Substitutions in a minibinder against Vibrio DOPA 4,5-dioxygenase

The target is DOPA 4,5-dioxygenase from Vibrio, and the sequence used here may represent one domain of the protein. The site combines histidine-rich strands, a helix bearing a phenylalanine, and surrounding loops with both nonpolar and charged residues.

Target sequence: MTLPSKGFEHYHAHVYFDQSTLEKATQLRQRIADKFDLVLGRVHNKPVGPHPCWSYQVLFTQEVFEELIAWLDSHRDGLTVLLHPEAGEFLIDHTQRAGWLGEPVALNLGTKD

Starting minibinder, 91 residues: GFEFDEDFLDDPDAFEELQENVNYFEFMYPGYGLGEGFTRRFMRRVARLARRDPELKRILRRFVEALAEEDPRRVRIYMMRLKAAVERLSR

This is the structural model for those sequences.
Amino acid sequence: MTLPSKGFEHYHAHVYFDQSTLEKATQLRQRIADKFDLVLGRVHNKPVGPHPCWSYQVLFTQEVFEELIAWLDSHRDGLTVLLHPEAGEFLIDHTQRAGWLGEPVALNLGTKD
Amino acid sequence: GFEFDEDFLDDPDAFEELQENVNYFEFMYPGYGLGEGFTRRFMRRVARLARRDPELKRILRRFVEALAEEDPRRVRIYMMRLKAAVERLSR
């Protein structure tokens, strides 16, 4: 477990999965909805933006930071979760400020010419 | 997935994902000006105006489609149209 940088107001959690773990990820999404009053993103069955596999996001704030992250780590059932602040610095938010539950994956952040 | 459907204007996450896609494209294609002025305040204004203005709603749909197709030229075109339409409607 690597925690994202603390002290920001807005955060995203991205639950990563694929075809073989879709049911598990969908069940987790419902459990998050049942446990927390948070905005949940749509399920993506393809890579979107920097995310290299299938995913959905959970919008959260510093108010529930510790509770949500601890709950996710104990209930993710082997799924990888990216955690990052939305602090206006795209690269830094997704690298230096990011945290990981489970095995980190390489994000699609491009290769400059 | 990330697409413009009947629930888009009422889905608070849809606009957050829209902003994330714009930020990603600005990071990947610097110099297109895609992230300039694209704030949470701007997005709330778009959401409010698009409910009542069919042309803005159509431009927004085209913008979302361009992002989903990962077409940076079309993303730039519809970003500029989106900004211009909001400015016109905001007087």

The starting binder meets the site mainly through its first helix, while the acidic loop before that helix engages target Arg42. All structures are computed, and every effect described rests on a model's rating of the predicted interface, not on a measurement. Each candidate carries one or more binder substitutions and is compared with the parent sequence, meaning the best design up to that point.

1. The first candidate combines p.Glu17Gln and p.Pro30Ala. Binder Glu17, in the first helix, hydrogen-bonds to target His44, while the binder's loop residue Pro30 only grazes target Lys112. The pair is predicted to be strongly deleterious, and the parent sequence stays. Gln17 keeps the bond, but binder Asp13 loses packing against target Leu40 and Gln57, and binder Tyr24 loses its bond to the target Asn108 backbone. Either the lost charge or the lost rigidity of proline could shift the helix; this candidate cannot separate them.

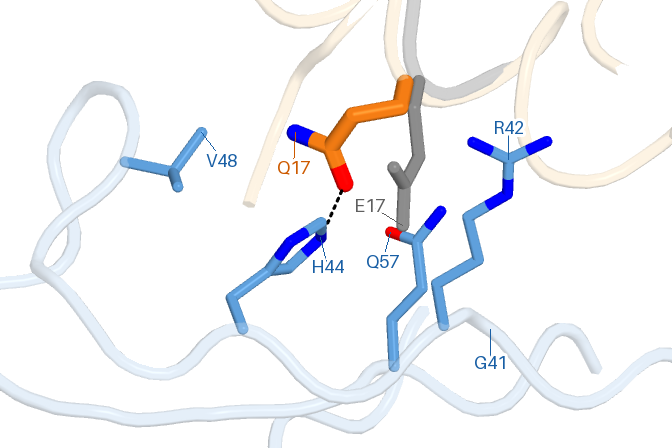
Binder p.Glu17Gln with target Gly41, Arg42, His44, Val48 and Gln57, showing the old side chain in gray, the new one in orange and target residues in blue. Throughout, dashed lines are the polar contacts of just the one model drawn; only those that persist from model to model count as bonds in the text.

2. The substitution p.Asn23Arg lengthens a first-helix residue that rests against target Phe90. It is predicted to be neutral and is not carried forward. Arg23 still meets Phe90 and adds a salt bridge to target Glu86. The cost of ordering and desolvating a long, charged side chain may offset what the bridge offers.

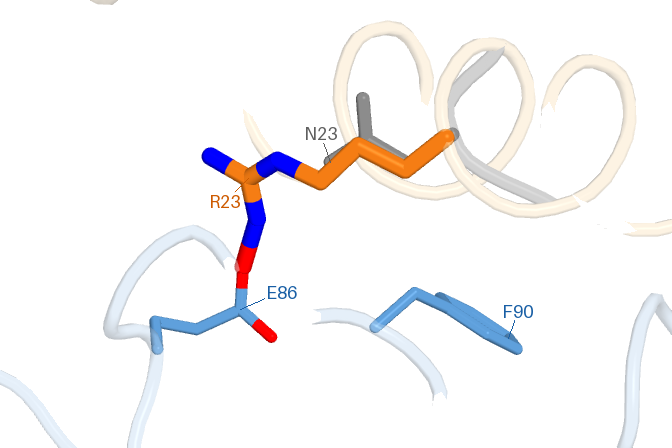
Binder p.Asn23Arg beside target Glu86 and Phe90.

3. In p.Glu16Tyr, a ring replaces a helical glutamate that hydrogen-bonds to target His12, touches Leu59 and lies near the like charge of Glu86. Predicted affinity is lower. Tyr16 lies against target Val39 and Leu59 without the His12 bond. Binder Asn23 gains a bond to target Glu86, but binder Asp13 lets go of target Gln57. The lost polar contacts seem to outweigh any relief from charge repulsion.

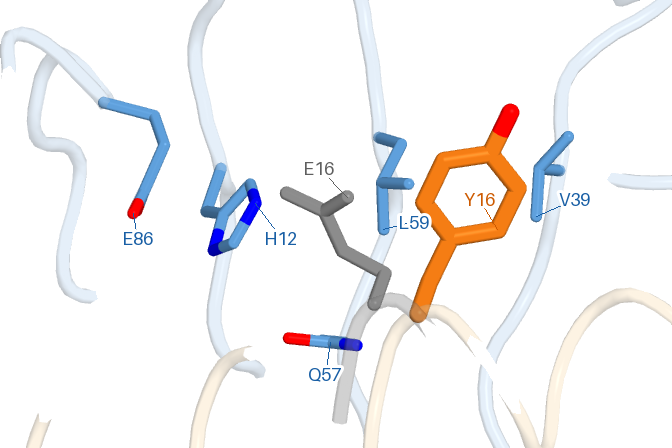
Binder p.Glu16Tyr among target His12, Val39, Gln57, Leu59 and Glu86.

4. With p.Tyr24Phe, the first helix loses a hydroxyl. Binder Tyr24 sits against target Gly49, Pro50 and Phe90 and hydrogen-bonds to the Asn108 backbone. This candidate is predicted to bind more weakly. Phe24 preserves the ring contacts but cannot make the bond, which suggests that a polar tip is useful at this position.

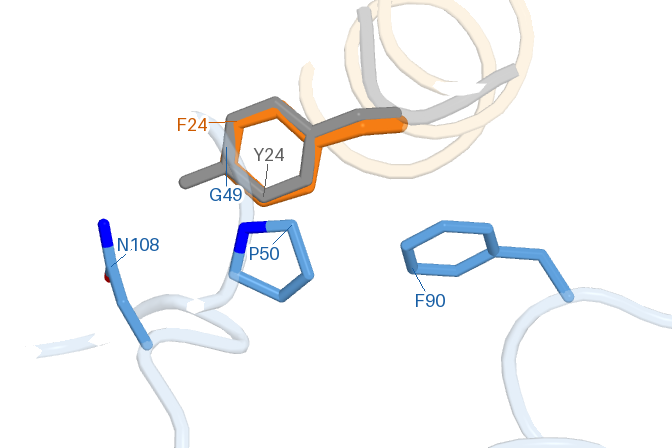
Binder p.Tyr24Phe with target Gly49, Pro50, Phe90 and Asn108.

5. Near the end of the first helix, p.Phe27Trp enlarges a ring that contacts target Phe90, Leu91 and Leu109; the residue's backbone also bonds to target Lys112. The change is expected to reduce affinity. Trp27 keeps the nonpolar neighbours and bonds to the Leu109 backbone in place of Lys112, while binder Tyr24 loses its bond to target Asn108. The extra bulk may disturb how the helix sits against this target loop.

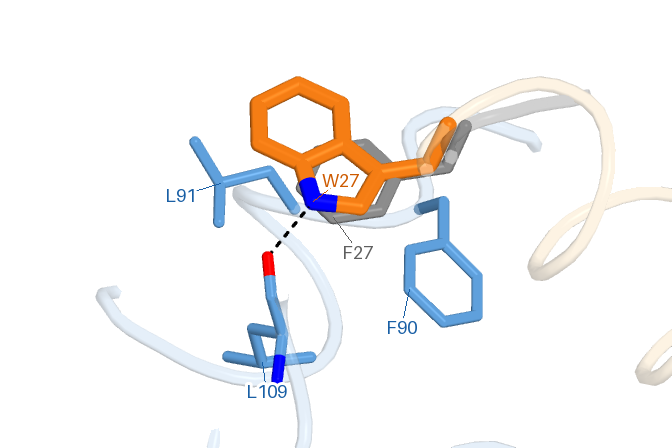
Binder p.Phe27Trp next to target Phe90, Leu91 and Leu109.

6. The substitution p.Phe8Asn puts a small polar group in the binder's opening loop, where Phe8 has only marginal contact with target Arg42. It is predicted to impair binding. Asn8 finds no lasting partner on the target, binder Asp5 loses its salt bridge to Arg42, and binder Asp13 loses packing against target Leu40 and Gln57. Phenylalanine may therefore help shape the loop that positions these residues.

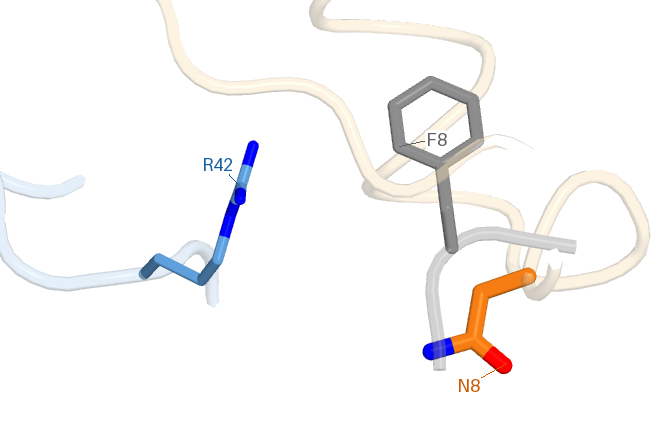
Binder p.Phe8Asn near target Arg42.

7. In p.Tyr24Arg, a flexible cation replaces the ring that lies against target Gly49, Pro50 and Phe90 and bonds to the Asn108 backbone. Predicted affinity is much lower. Arg24 nevertheless retains all these contacts, and binder Glu20 gains others with target Pro50 and His94, although binder Asp13 leaves target Leu40. The contacts do not explain so large an effect; a positive charge may be costly on this largely nonpolar patch.

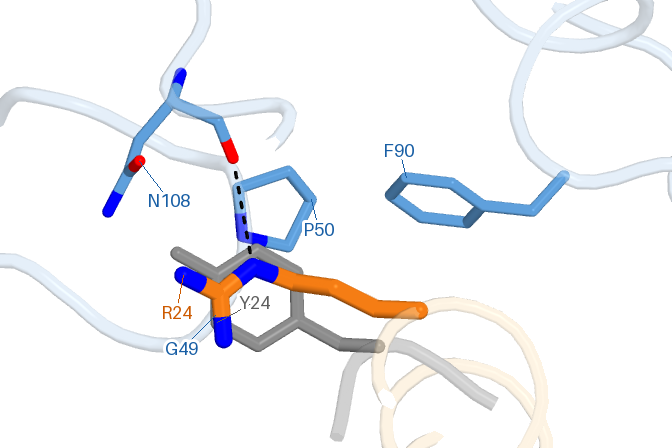
Binder p.Tyr24Arg with target Gly49, Pro50, Phe90 and Asn108.

8. This candidate pairs p.Glu16Met with p.Glu17Tyr, replacing adjacent helical glutamates that hydrogen-bond to target His12 and His44, respectively. Together they are expected to reduce affinity greatly. The binder can no longer be placed reliably on the target, so no new contacts can be described. Removing both carboxylates may deprive the helix of polar anchoring, but the share of each substitution is unknown.

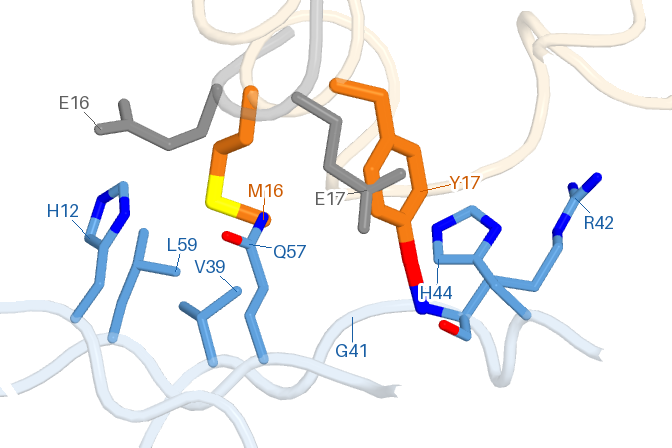
Binder p.Glu16Met and p.Glu17Tyr amid target residues including His12, His44, Gln57 and Leu59.

9. Early in the first helix, p.Asp13Gly removes the side chain from a residue that touches target Leu40, Gly41 and Gln57 and hydrogen-bonds to the last of these. The substitution is predicted to be beneficial, and this candidate becomes the parent sequence. Gly13 only skims target Val39, Leu40 and Gly41. However, binder Glu17 now reaches target Gly41 and the Arg42 backbone, and binder Gly1 makes a backbone hydrogen bond with target Val43. Removing the aspartate probably lets its neighbours settle closer to the target.

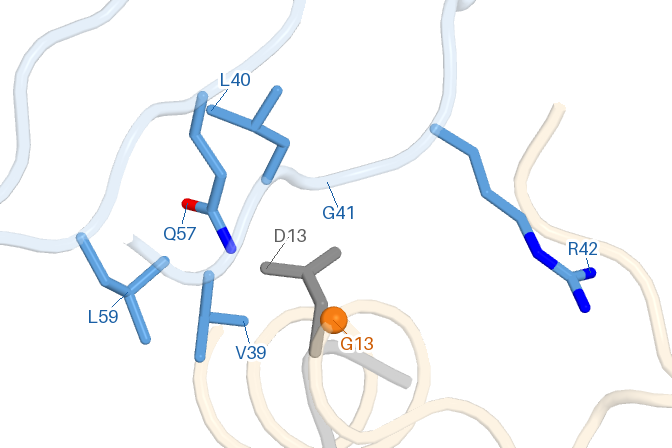
Binder p.Asp13Gly beside target Val39 through Arg42, Gln57 and Leu59.

10. The substitution p.Phe8Trp enlarges the binder's loop aromatic, which lightly brushes target Arg42. The candidate is predicted to bind more weakly and is set aside. Trp8 makes fuller contact with Arg42, but binder Gly1 and Phe2 lose their backbone bonds to target Val43 and His44, and binder Glu17 leaves target Gly41. As with asparagine, the losses fall elsewhere, consistent with phenylalanine supporting the loop's shape.

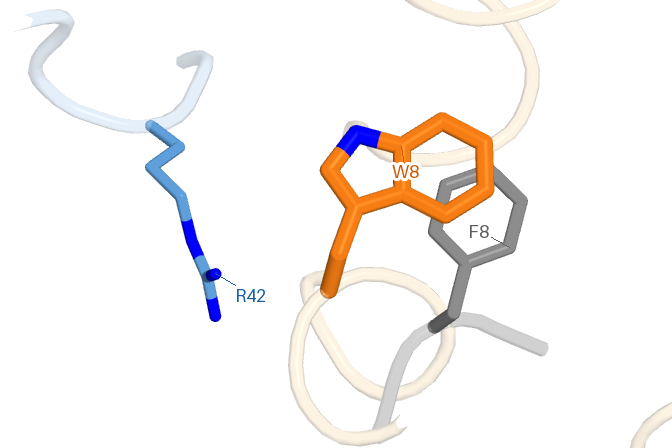
Binder p.Phe8Trp near target Arg42.

11. In a later binder loop, p.Glu70Ser shortens and neutralizes a residue that only just reaches target Gly49. Predicted affinity is essentially unchanged, and the parent sequence is retained. Ser70 has no persistent contact with the target, so this position appears peripheral in the current complex.

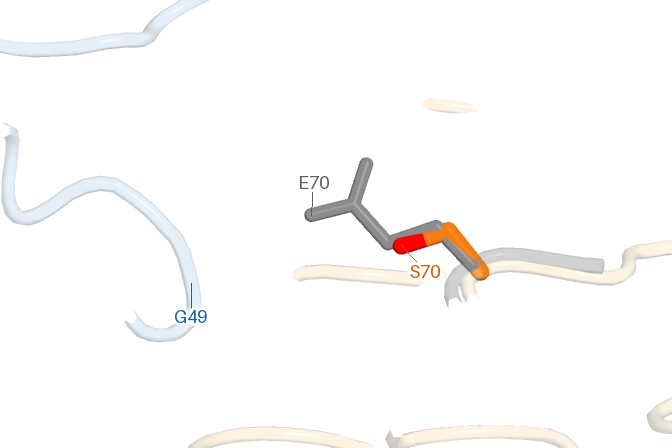
Binder p.Glu70Ser near target Gly49.

12. Here p.Glu17Gln appears alone. In the parent sequence, Glu17 lies against target Gly41, Arg42 and Gln57 and hydrogen-bonds to His44 and the Arg42 backbone. The substitution is predicted to be neutral and is not kept. Gln17 touches and bonds to His44, suggesting that this polar link matters more than the charge. That casts suspicion on p.Pro30Ala in candidate 1, although the parent sequence has since changed and the proline substitution is not isolated.

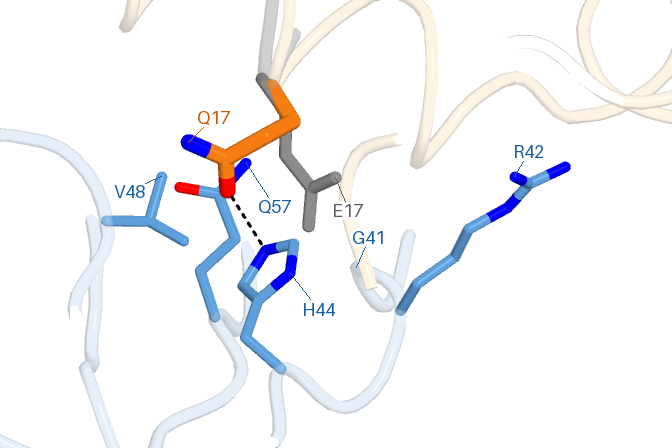
Binder p.Glu17Gln with target Gly41, Arg42, His44, Val48 and Gln57.

13. The substitutions p.Glu17Thr and p.Tyr24Val shorten two helical residues: the glutamate bonded to target Arg42 and His44, and the tyrosine set against target Gly49, Pro50 and Phe90. The combination is predicted to impair binding severely. No dependable arrangement of the complex emerges. Short, beta-branched side chains may fail to span the gap and also tend to destabilize helices, but neither substitution can be blamed alone.

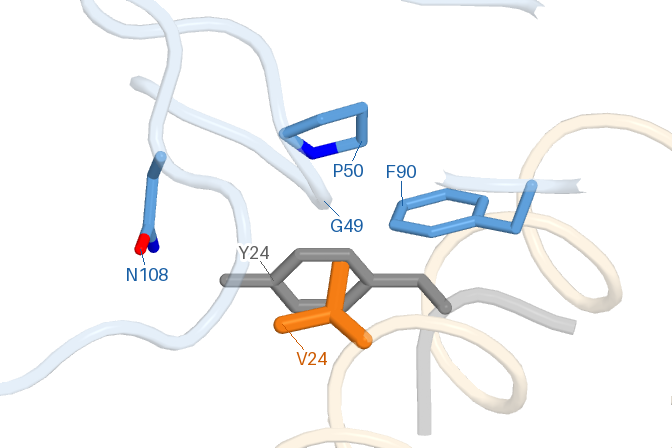
Binder p.Tyr24Val with target Gly49, Pro50, Phe90 and Asn108.

14. With p.Phe27Arg, a charged chain replaces the ring adjoining target Phe90, Leu91 and Leu109. This is predicted to be strongly deleterious. Arg27 touches Phe90 and bonds to the Leu109 backbone. Binder Tyr24 switches its hydrogen bond from target Asn108 to Gly49, and binder Met28 gains contact with target Lys112. These mixed changes do not account clearly for the result, though a long cation may be ill suited to a nonpolar patch near a lysine.

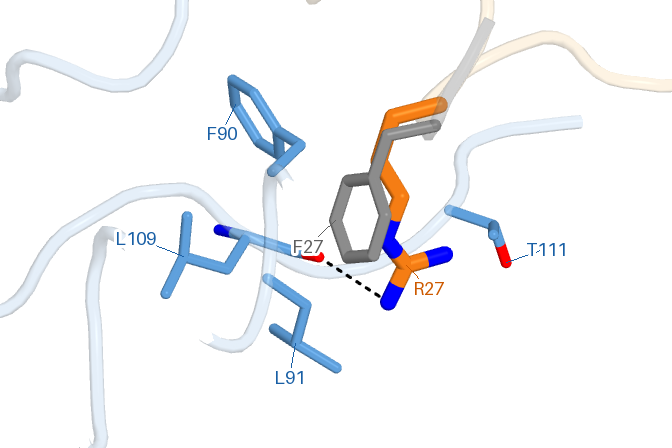
Binder p.Phe27Arg among target Phe90, Leu91, Leu109 and Thr111.

15. Midway along the first helix, p.Glu20Met replaces a glutamate that now makes only glancing contact with target His12, His14, His51, Gln57, His84 and His94. Affinity is expected to stay about the same, and the parent sequence stands. Met20 is similarly loose, near target Val48, Pro50, His51 and Gln57, while binder Glu17 gains packing against target His44. Apparently neither flexible side chain fills this histidine-lined space well.

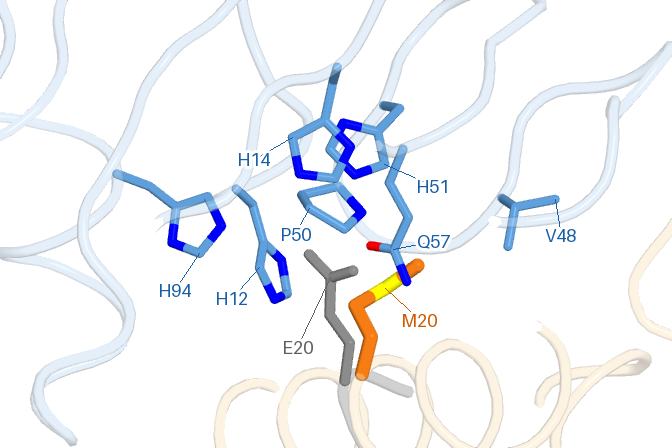
Binder p.Glu20Met with target His12, His14, Val48, Pro50, His51, Gln57 and His94.

16. This candidate combines p.Phe2Tyr and p.Glu20Tyr. Binder Phe2, in the opening loop, bonds through its backbone to target His44, while binder Glu20 hovers near the target's histidine cluster. Predicted affinity is higher, and both substitutions enter the parent sequence. Tyr20 nestles among target His12, His14, Pro50, His51, Phe90 and His94 and hydrogen-bonds to His94. Tyr2 meets target Val48, while binder Gly1 loses its bond to target Val43. A rigid ring with a polar tip plausibly suits the histidines, but the gain belongs to the pair.

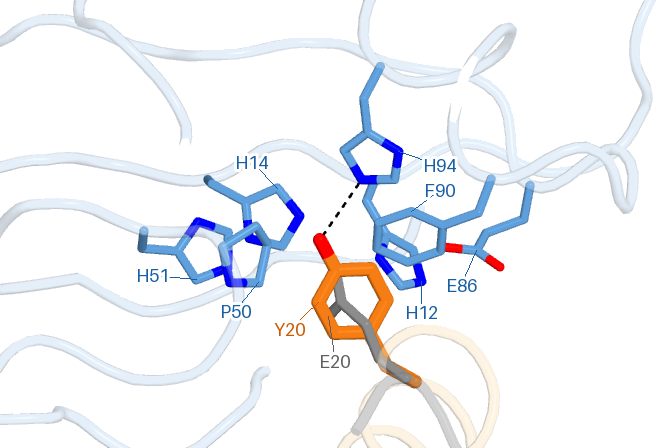
Binder p.Glu20Tyr among target His12, His14, Pro50, His51, Glu86, Phe90 and His94.

17. The substitution p.Phe27Ala leaves a methyl group where the ring meets target Phe90, Leu91 and Leu109. It is predicted to improve binding and is carried forward. Ala27 touches only Phe90, and binder Tyr24 loses its bond to target Asn108. In exchange, binder Met28 forms a backbone hydrogen bond with target Lys112, binder Tyr29 rests against that lysine, and binder Tyr32 bonds to the target Asp113 backbone. A small, helix-friendly residue probably makes room for the target's terminal segment, which also fits the poorer predictions for tryptophan and arginine.

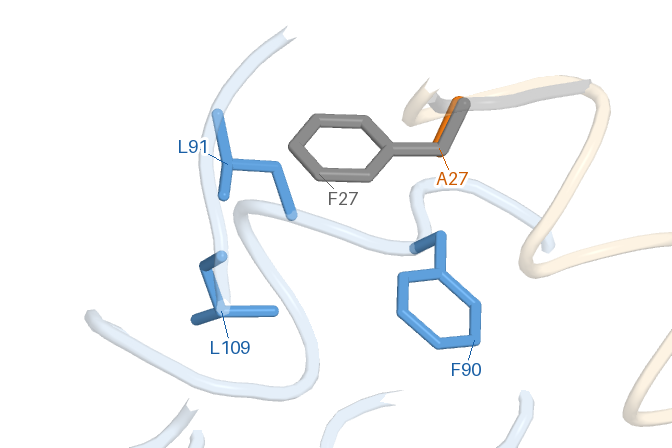
Binder p.Phe27Ala next to target Phe90, Leu91 and Leu109.

Candidate 17 is the best design overall, carrying p.Phe2Tyr, p.Asp13Gly, p.Glu20Tyr and p.Phe27Ala. It is predicted to bind much more tightly than the starting design, and its interface is modelled with confidence.

Final sequence: GYEFDEDFLDDPGAFEELQYNVNYFEAMYPGYGLGEGFTRRFMRRVARLARRDPELKRILRRFVEALAEEDPRRVRIYMMRLKAAVERLSR

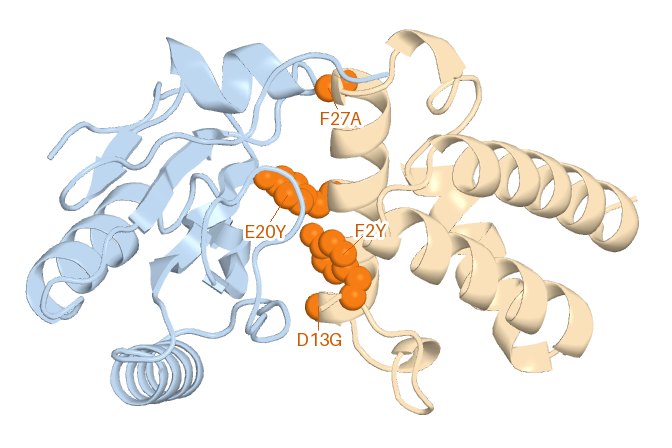
The whole final complex, with the target in pale blue, the binder in pale orange and side chains that differ from the start as orange spheres.

Against this target, the predictions favor a helix that presents tyrosines at binder positions 20 and 24. Tyr20 occupies the target's histidine cluster, although its predicted benefit is seen only together with binder Tyr2, which finally lies against target His44 and Val48. Binder Tyr24 covers target Gly49, Pro50 and Phe90. Both its ring and its hydroxyl appear useful, but its hydrogen-bond partner can vary and is target Lys112 in the final complex.

Polar side chains are favored at binder positions 16 and 17: glutamate at the former, and glutamate or glutamine at the latter to reach target His44. In the opening loop, binder Asp5 and Asp11 form salt bridges with target Arg42, and Phe8 is preferred to either replacement. Small residues are favored at binder positions 13 and 27, where giving up direct contacts seems to let neighbours engage the target. The predictions argue against arginine at 24 or 27, tryptophan at 8 or 27, and the paired replacements that put methionine and tyrosine at 16 and 17 or short, branched residues at 17 and 24.